# Side-chain replacements in a minibinder against a zinc ribbon protein

The target is a zinc ribbon domain-containing protein from Bacteroidaceae.

Target sequence: MDIDNEKKYCQSCGMPLDIEGISEYGTNSDGTLNQEFCSCCLNSGKYLFDFSMEYLIYLWGLFPDSYNQIAGTNYKSEELRNVLSDRLPNLKRWKQKIRH

Starting minibinder sequence: DRLEEVLEDIQELIKKLESADPEKAEEKYEELLEELEEILEEKAGGEEDDGDLQQLYQAARFILRPIFIAARRRKAEENN

This is the structural model for those sequences.
């Protein structure tokens, strides 16, 4: 029960961590691992990309097959955009910036 | 238009990486990053400040890296 609810997603891009998706963690400013972000998004405490949340969702919607290969999913473009539109606003990177 | 051509080129780079032999995925990834830079230099026309091209460059790098990491992970799993 709790195990099924403890799926971890990168708090920036929304890709699964540890199980099916990106298996490299990002790093904090002091060089220690940050287990809440993937290395594609966070390095030394800084985000590697300046995309808006909406642009990131758009990008994955352009490449649903690539997302599916990485994450082990089978979404079509529209389904993927809907899934990410639900997921990304709740992530740490986007949650506070949306309210400003 | 210029941005559409760049996007098509990026799509080809992604496909090349996705179809690459997992054993050679790191070498292919590095080649494709160099190719990406050449594409952007050609389309930018030198020193033009074009925020849309810079955003596409960042987008391509963002997409290619997790594909490479996933390929590397799959290779490690197959070797076990």
């Amino acid at each position: 029960m709790d195990i099924d609810n403890e799926k971890k997603y990168c708090q920036s891009c929304g890709m699964p961590l540890d199980i099916e998706g990106i298996s490299e963690y990002g790093t904090n400013s002091d060089g220690t691992l940050n287990q809440e972000f993937c290395s594609c998004c966070l390095n030394s405490g800084k985000y590697l990309f300046d995309f808006s949340m909406e642009y990131l969702i758009y990008l994955w919607g352009l490449f649903p097959d690539s997302y599916n290969q990485i994450a082990g999913t089978n979404y079509k473009s529209e389904e993927l955009r809907n899934v990410l539109s639900d997921r990304l606003p709740n992530l740490k990177r986007w949650k506070q910036k949306i309210r400003h | 238009d210029r941005l559409e051509e760049v996007l098509e080129d990026i799509q080809e780079l992604i496909k090349k990486l996705e179809s690459a032999d997992p054993e050679k995925a790191e070498e292919k990834y590095e080649e494709l990053l160099e190719e990406l830079e050449e594409i952007l230099e050609e389309k930018a026309g030198g020193e033009e400040d074009d925020g849309d091209l810079q955003q596409l460059y960042q987008a391509a790098r963002f997409i290619l890296r997790p594909i490479f990491i996933a390929a590397r992970r799959r290779k490690a799993e197959e070797n076990n």

All structures and changes in binding described here are computational predictions, and none has been checked by experiment.

## 1. A59M and R65K

Both replacements lie in binder helix 3, where A59 rests against target L59, and R65 touches target C40 and forms a salt bridge with target E24. The mutant ranks lower than the starting design, which remains the parent sequence. M59 reaches target F63 as well as L59, but K65 keeps only the C40 contact. The shorter lysine may be less able to reach E24, although either replacement could be responsible.

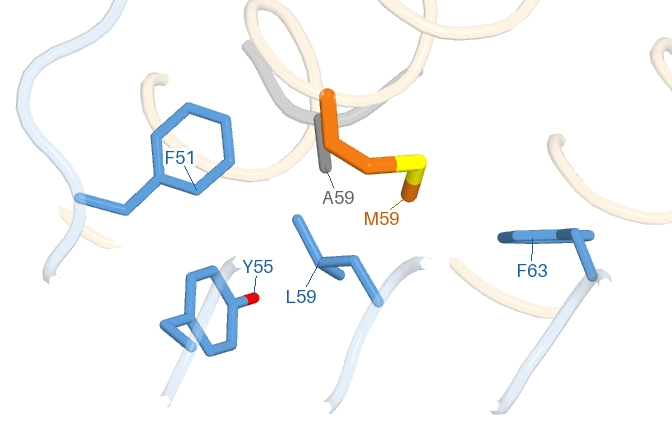
A59M near target F51, Y55, L59 and F63, with the old side chain gray, the new one orange and target residues blue. Only one of the repeated predictions is pictured each time, with dashes for its possible hydrogen bonds; only those that persist from model to model count as bonds in the text.

## 2. I14K and I67F

I14, in binder helix 1, lies against target F63, while I67 in helix 3 meets target S66 and I70. Together the replacements are predicted to impair binding. K14 pairs with target D65, and F67 turns toward target D65, S66 and Q69. The new salt bridge may not repay the hydrophobic contacts these positions give up with F63 and I70.

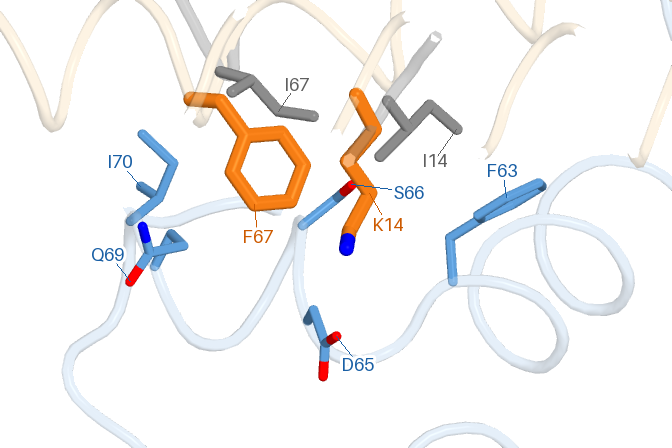
I67F and I14K beside target F63, D65, S66, Q69 and I70.

## 3. Q55N and A59V

Binder Q55 sits against the target's aromatic F51 and Y55, one helical turn from binder A59 and its partner, target L59. By the model, this mutant is much less likely to bind. V59 adds target F51, but N55 only grazes target D50, and binder Q58, I63 and P66 each lose a contact. Asparagine may be too short for the aromatic surface, and β-branched valine may sit awkwardly in the helix.

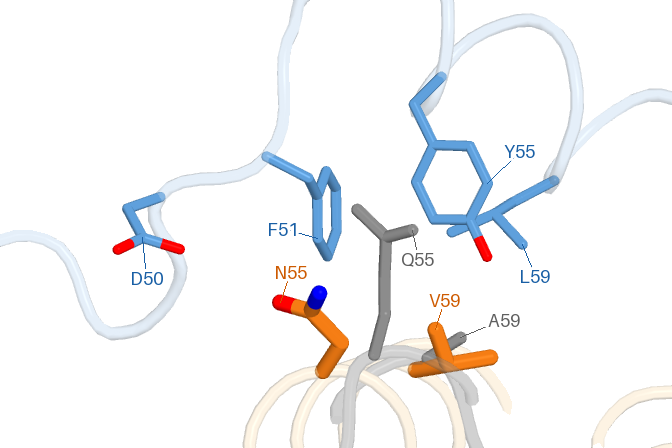
A59V and Q55N beside target D50, F51, Y55 and L59.

## 4. I14Y and I63V

Binder I14 and I63 both touch target F63, and I63 also reaches target W60. The mutant ranks below the parent sequence. Y14 leaves F63 and merely brushes target D65 and S66. V63 retains F63 and gains a backbone hydrogen bond to S66, but loses W60. Thinner packing on these aromatic rings is a plausible cause.

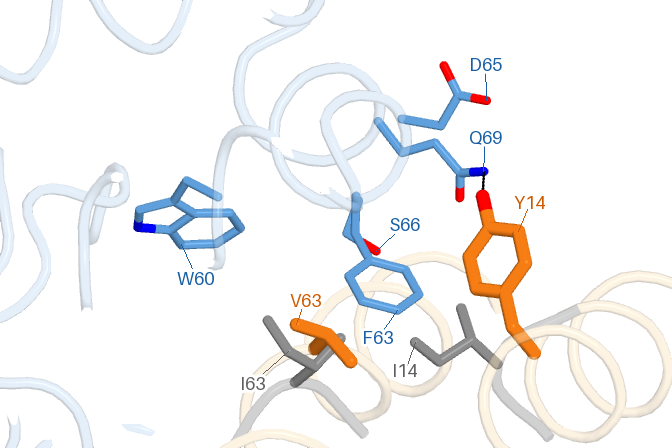
I63V and I14Y beside target W60, F63, D65, S66 and Q69.

## 5. Q55M and I69N

These replacements affect binder Q55, on target F51 and Y55, and binder I69, which lies along target E24 farther down helix 3. The model predicts impaired binding. M55 preserves both aromatic contacts, whereas N69 scarcely reaches target S39 and C40, and binder R65 loses its salt bridge to E24. This points tentatively to the small, polar asparagine.

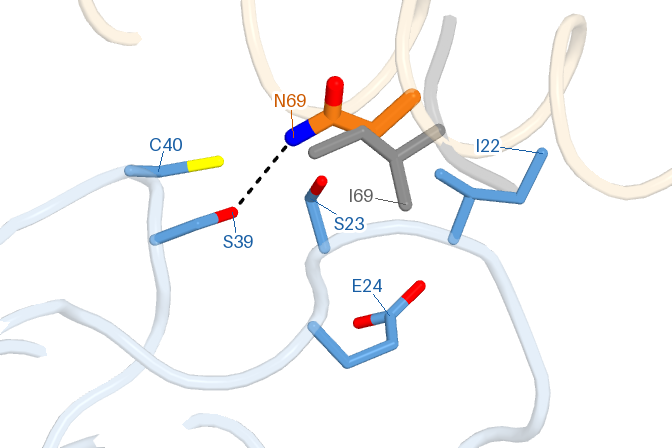
I69N near target I22, S23, E24, S39 and C40.

## 6. L7I and A70G

L7, in binder helix 1, only skims target L62 and F63, while binder A70 rests on target I70. The mutant is less likely to bind, by the model. I7 is as marginal as the leucine, and G70 makes no lasting contact. Glycine removes a packing methyl group and tends to destabilize helices, making it the likelier cause.

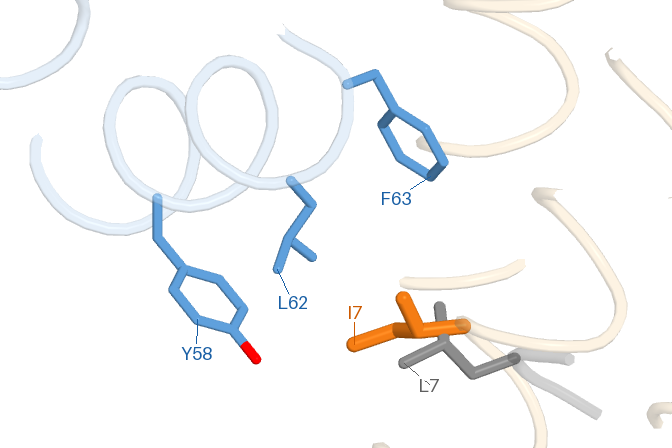
L7I near target Y58, L62 and F63.

## 7. I14Y and F62L

Here the replacement of binder I14, on target F63, accompanies that of binder F62, whose ring sits among target C13, F49, F51, L56 and W60. The pair ranks lower. The binder shifts on the target: Y14 touches target F63 and S66, while the new leucine keeps C13, F49 and W60 but loses F51 and L56. Leucine probably underfills this hydrophobic pocket.

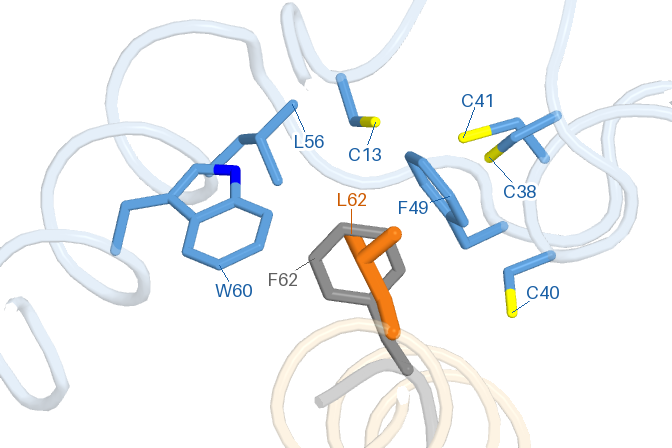
F62L among target C13, C38, C40, C41, F49, L56 and W60.

## 8. Q58F and I69R

In binder helix 3, Q58 contacts target F51 and I69 contacts target E24. These replacements are predicted to impair binding severely. The model finds no reliable placement for the binder, so contacts cannot explain the result, and the starting design remains the parent sequence.

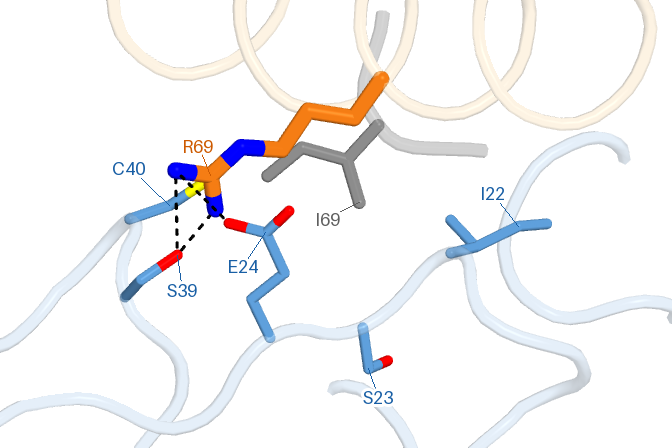
I69R with target I22, S23, E24, S39 and C40.

## 9. L7K and I14T

Both positions belong to binder helix 1, with L7 at the fringe of target L62 and F63, and I14 against F63. The mutant ranks higher and becomes the parent sequence. K7 now lies against F63, while T14 only grazes target S66. Binder L3 and E4 settle on target L62, and binder D1 hydrogen-bonds to target Y58. A smaller residue at 14 and lysine's flexible chain may let the start of the helix approach more closely, offsetting losses that include the salt bridge from binder R65 to target E24.

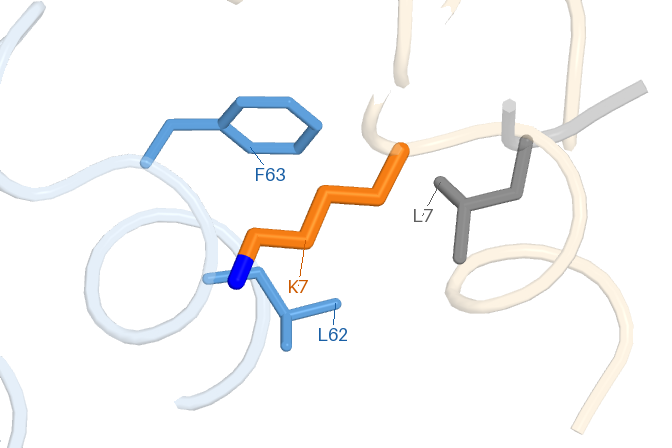
L7K beside target L62 and F63.

## 10. F62K and R73N

In the new parent sequence, binder F62 occupies the pocket around target F49 and W60, and binder R73 touches target G21 and pairs with target E24. The mutant ranks far lower. K62 reaches target C13, C40, C41 and F49 but loses the rest of the pocket, including W60, and N73 hardly touches the target loop at G21 and I22. Placing a charge in a hydrophobic site is probably costly, and the lost salt bridge may add to that cost.

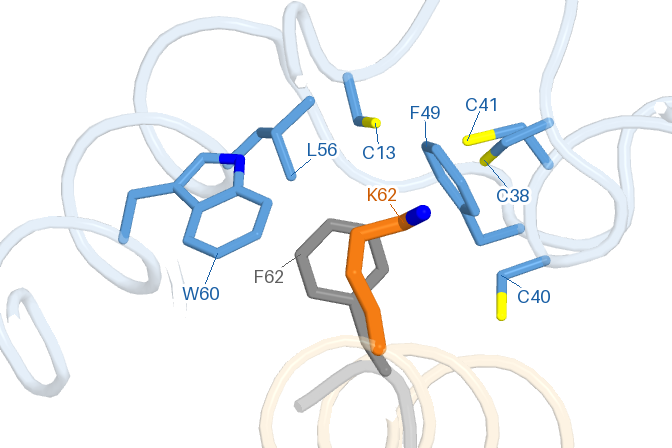
F62K among target C13, C38, C40, C41, F49, L56 and W60.

## 11. Q55L and I63E

Binder Q55 now touches target Y55, and binder I63 lies against target L59, W60 and F63. The model makes this mutant much less likely to bind. L55 covers target F51 and Y55, while E63 hydrogen-bonds to target S66 and keeps F63 but abandons L59 and W60. A carboxylate beside these nonpolar residues is the more probable liability.

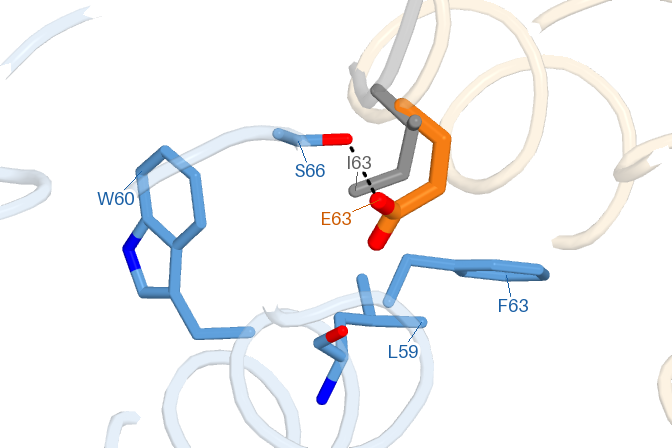
I63E beside target L59, W60, F63 and S66.

## 12. A59F and P66Q

Binder A59 touches target Y55 and L59, and binder P66, within helix 3, touches target C40 and I70. The replacements are predicted to improve binding, and both are carried forward. F59 spreads across target F51, L56, L59 and F63, while Q66 keeps the proline's partners. Helix 1 also readjusts, with binder K7 and Q11 hydrogen-bonding to target Y58 and the backbone of L62, respectively. The ring may fill space that alanine, valine and methionine cover less well, and removing proline may regularize the helix. Their contributions cannot be separated.

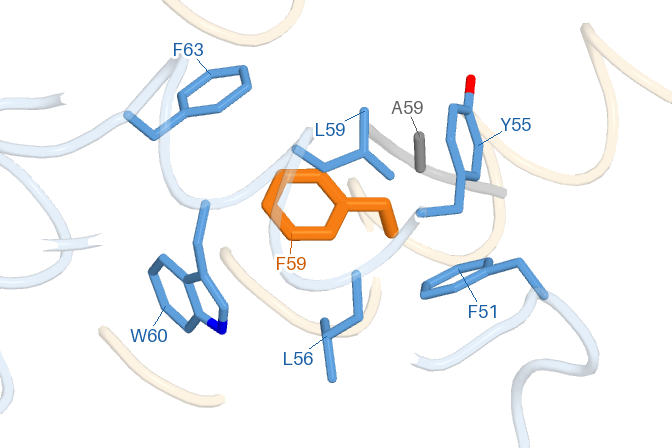
A59F among target F51, Y55, L56, L59, W60 and F63.

## 13. I63V and R73I

Binder I63 now contacts target W60, F63 and S66, and binder R73 hydrogen-bonds to the backbone of target P16. Relative to the updated parent sequence, the mutant ranks lower. V63 retains only W60, and I73 rests on target G21. Valine again seems too small to span both aromatic rings, and isoleucine cannot supply arginine's hydrogen bond.

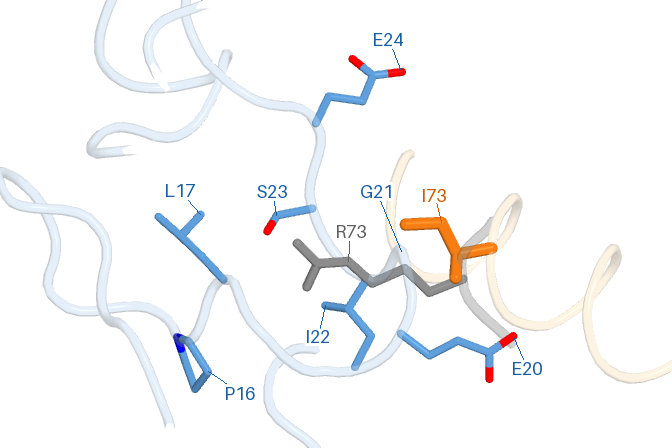
R73I near target P16, L17, E20, G21, I22, S23 and E24.

## 14. Q58E and R73I

Binder Q58 lies on target F49 and hydrogen-bonds to the backbone of target D50, while binder R73 bonds to the backbone of target P16. Binding is predicted to suffer. E58 keeps the glutamine's contacts but brings a negative charge close to D50, and I73 touches target G21 and S23 without a hydrogen bond. Repulsion and the missing bond may both contribute.

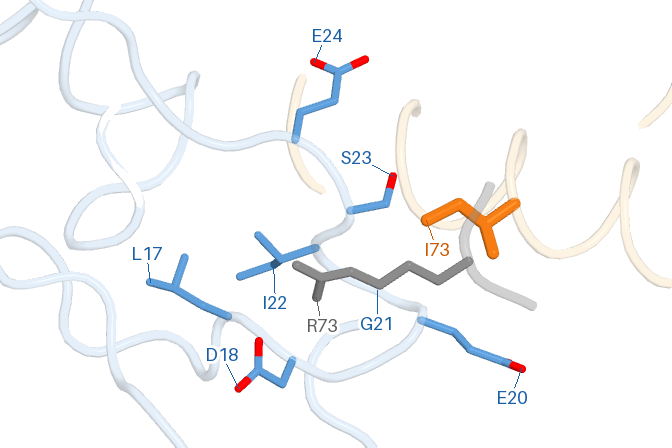
R73I near target L17, D18, E20, G21, I22, S23 and E24.

## 15. K7F and Q58I

Binder K7 hydrogen-bonds to target Y58 and touches target L62, and binder Q58 engages target F49 and the D50 backbone. This mutant is less likely to bind, according to the model. F7 contacts target L62 and F63, and I58 contacts target F49 and F51. Each trades a hydrogen bond for nonpolar packing, which suggests that hydrophobicity alone is not enough at these edges of the site.

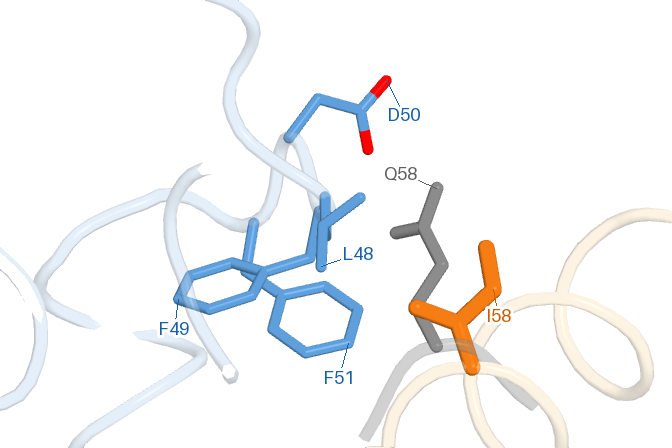
Q58I beside target L48, F49, D50 and F51.

## 16. A70Q and A76K

Late in binder helix 3, A70 rests on target I70 and A76 lightly touches target I22. The mutant falls below the parent sequence in rank. Q70 still meets I70, and K76 only brushes target E20 and G21, forming no salt bridge. The contacts offer no clear explanation.

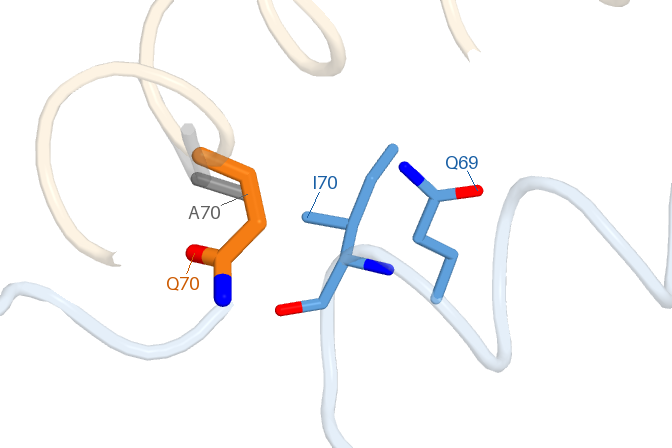
A70Q beside target Q69 and I70.

## 17. L56V and R61E

Binder L56 skims target Y55 and L59, and binder R61 has no persistent partner on the target. The prediction is for impaired binding. V56 grazes only Y55, E61 remains unengaged, and binder K7 loses its hydrogen bond to target Y58. The effect may be indirect, through valine's poorer helix propensity or added negative charge near an acidic target.

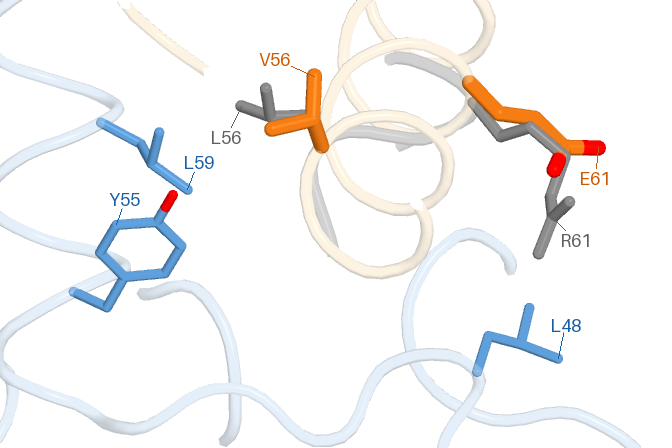
L56V and R61E with target L48, Y55 and L59.

## 18. E77I and N80Q

Neither binder E77, near the end of helix 3, nor N80, in the terminal loop, makes a stable target contact. By the model, the mutant is more likely to bind, and it becomes the parent sequence. I77 lies against target E20, which Q80 just touches. Removing a negative charge near this acidic loop while adding packing could account for the gain, although neither replacement is tested alone.

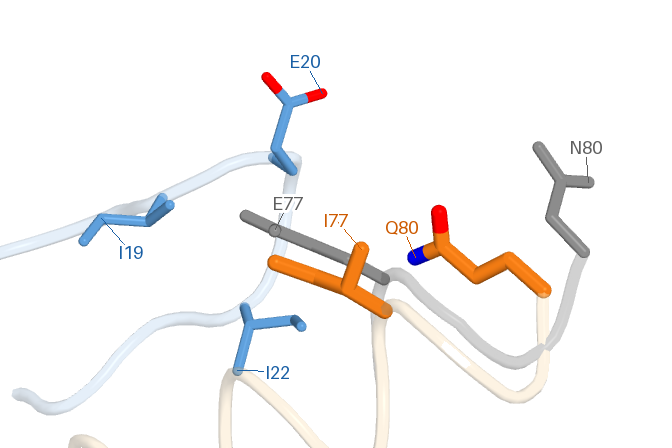
E77I and N80Q beside target I19, E20 and I22.

## 19. Q58E and R73I

In this parent sequence, binder Q58 still engages target F49 and the D50 backbone. Binder R73 now hydrogen-bonds to the backbones of target P16, L17 and I22 and lies against I19 and I22. The mutant ranks far lower and is not retained. E58 loses its hydrogen bond and sits near the like charge of D50, while I73 makes only packing contacts with target I22, S23 and E24. The penalty may exceed that in mutant 14 because R73 now has more to lose and E58 is less well anchored.

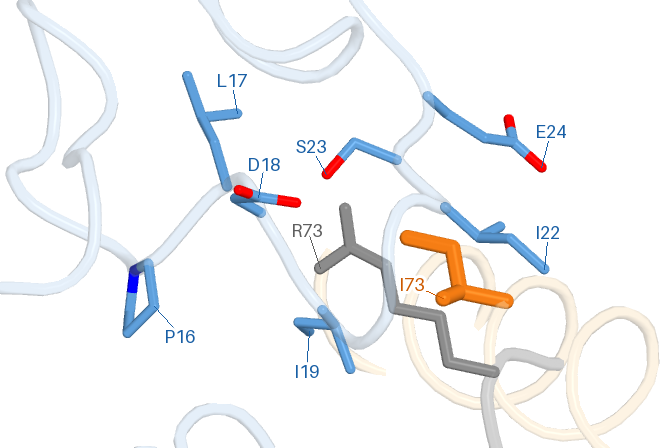
R73I near target P16, L17, D18, I19, I22, S23 and E24.

## The resulting design and the target's preferences

The best design is mutant 18, which carries L7K, I14T, A59F, P66Q, E77I and N80Q. It ranks far above the starting design, and its interface is predicted with confidence.

Final sequence: DRLEEVKEDIQELTKKLESADPEKAEEKYEELLEELEEILEEKAGGEEDDGDLQQLYQFARFILRQIFIAARRRKAIENQ

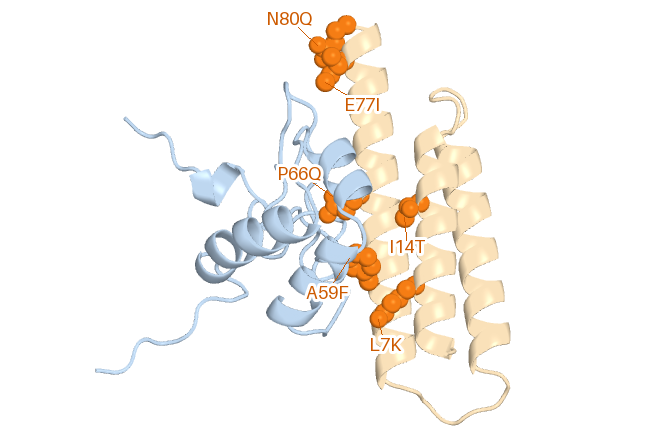
The final complex, with the target pale blue, the binder pale orange and side chains that differ from the start shown as orange spheres.

Because every mutant combines replacements, preferences at individual positions are inferences. The predictions favor a hydrophobic center on binder helix 3: phenylalanine at 59 against target F51, L56, L59 and F63, phenylalanine at 62 between the target's cysteines, F49 and W60, and isoleucine at 63 bridging target W60 and F63. Mutants with smaller or charged residues at binder 62 or 63 all rank lower.

Around this center, the predictions favor side chains that both pack and hydrogen-bond. Binder K7 reaches target Y58, and binder Q11 and Q58 reach the backbones of target L62 and D50, respectively. A compact threonine at binder 14 and glutamines at 55 and 66 accompany the best result.

Toward the target's acidic loop, the favored design has arginines at binder 65 and 72 pairing with target E24, and another at 73 bonding to the loop backbone. Binder I69 and I77 pack along target E24 and E20, while binder I67 and A70 cover target I70. The predictions argue against acidic residues facing target D50 or E20, glycine at binder 70, and shorter side chains in place of binder R73.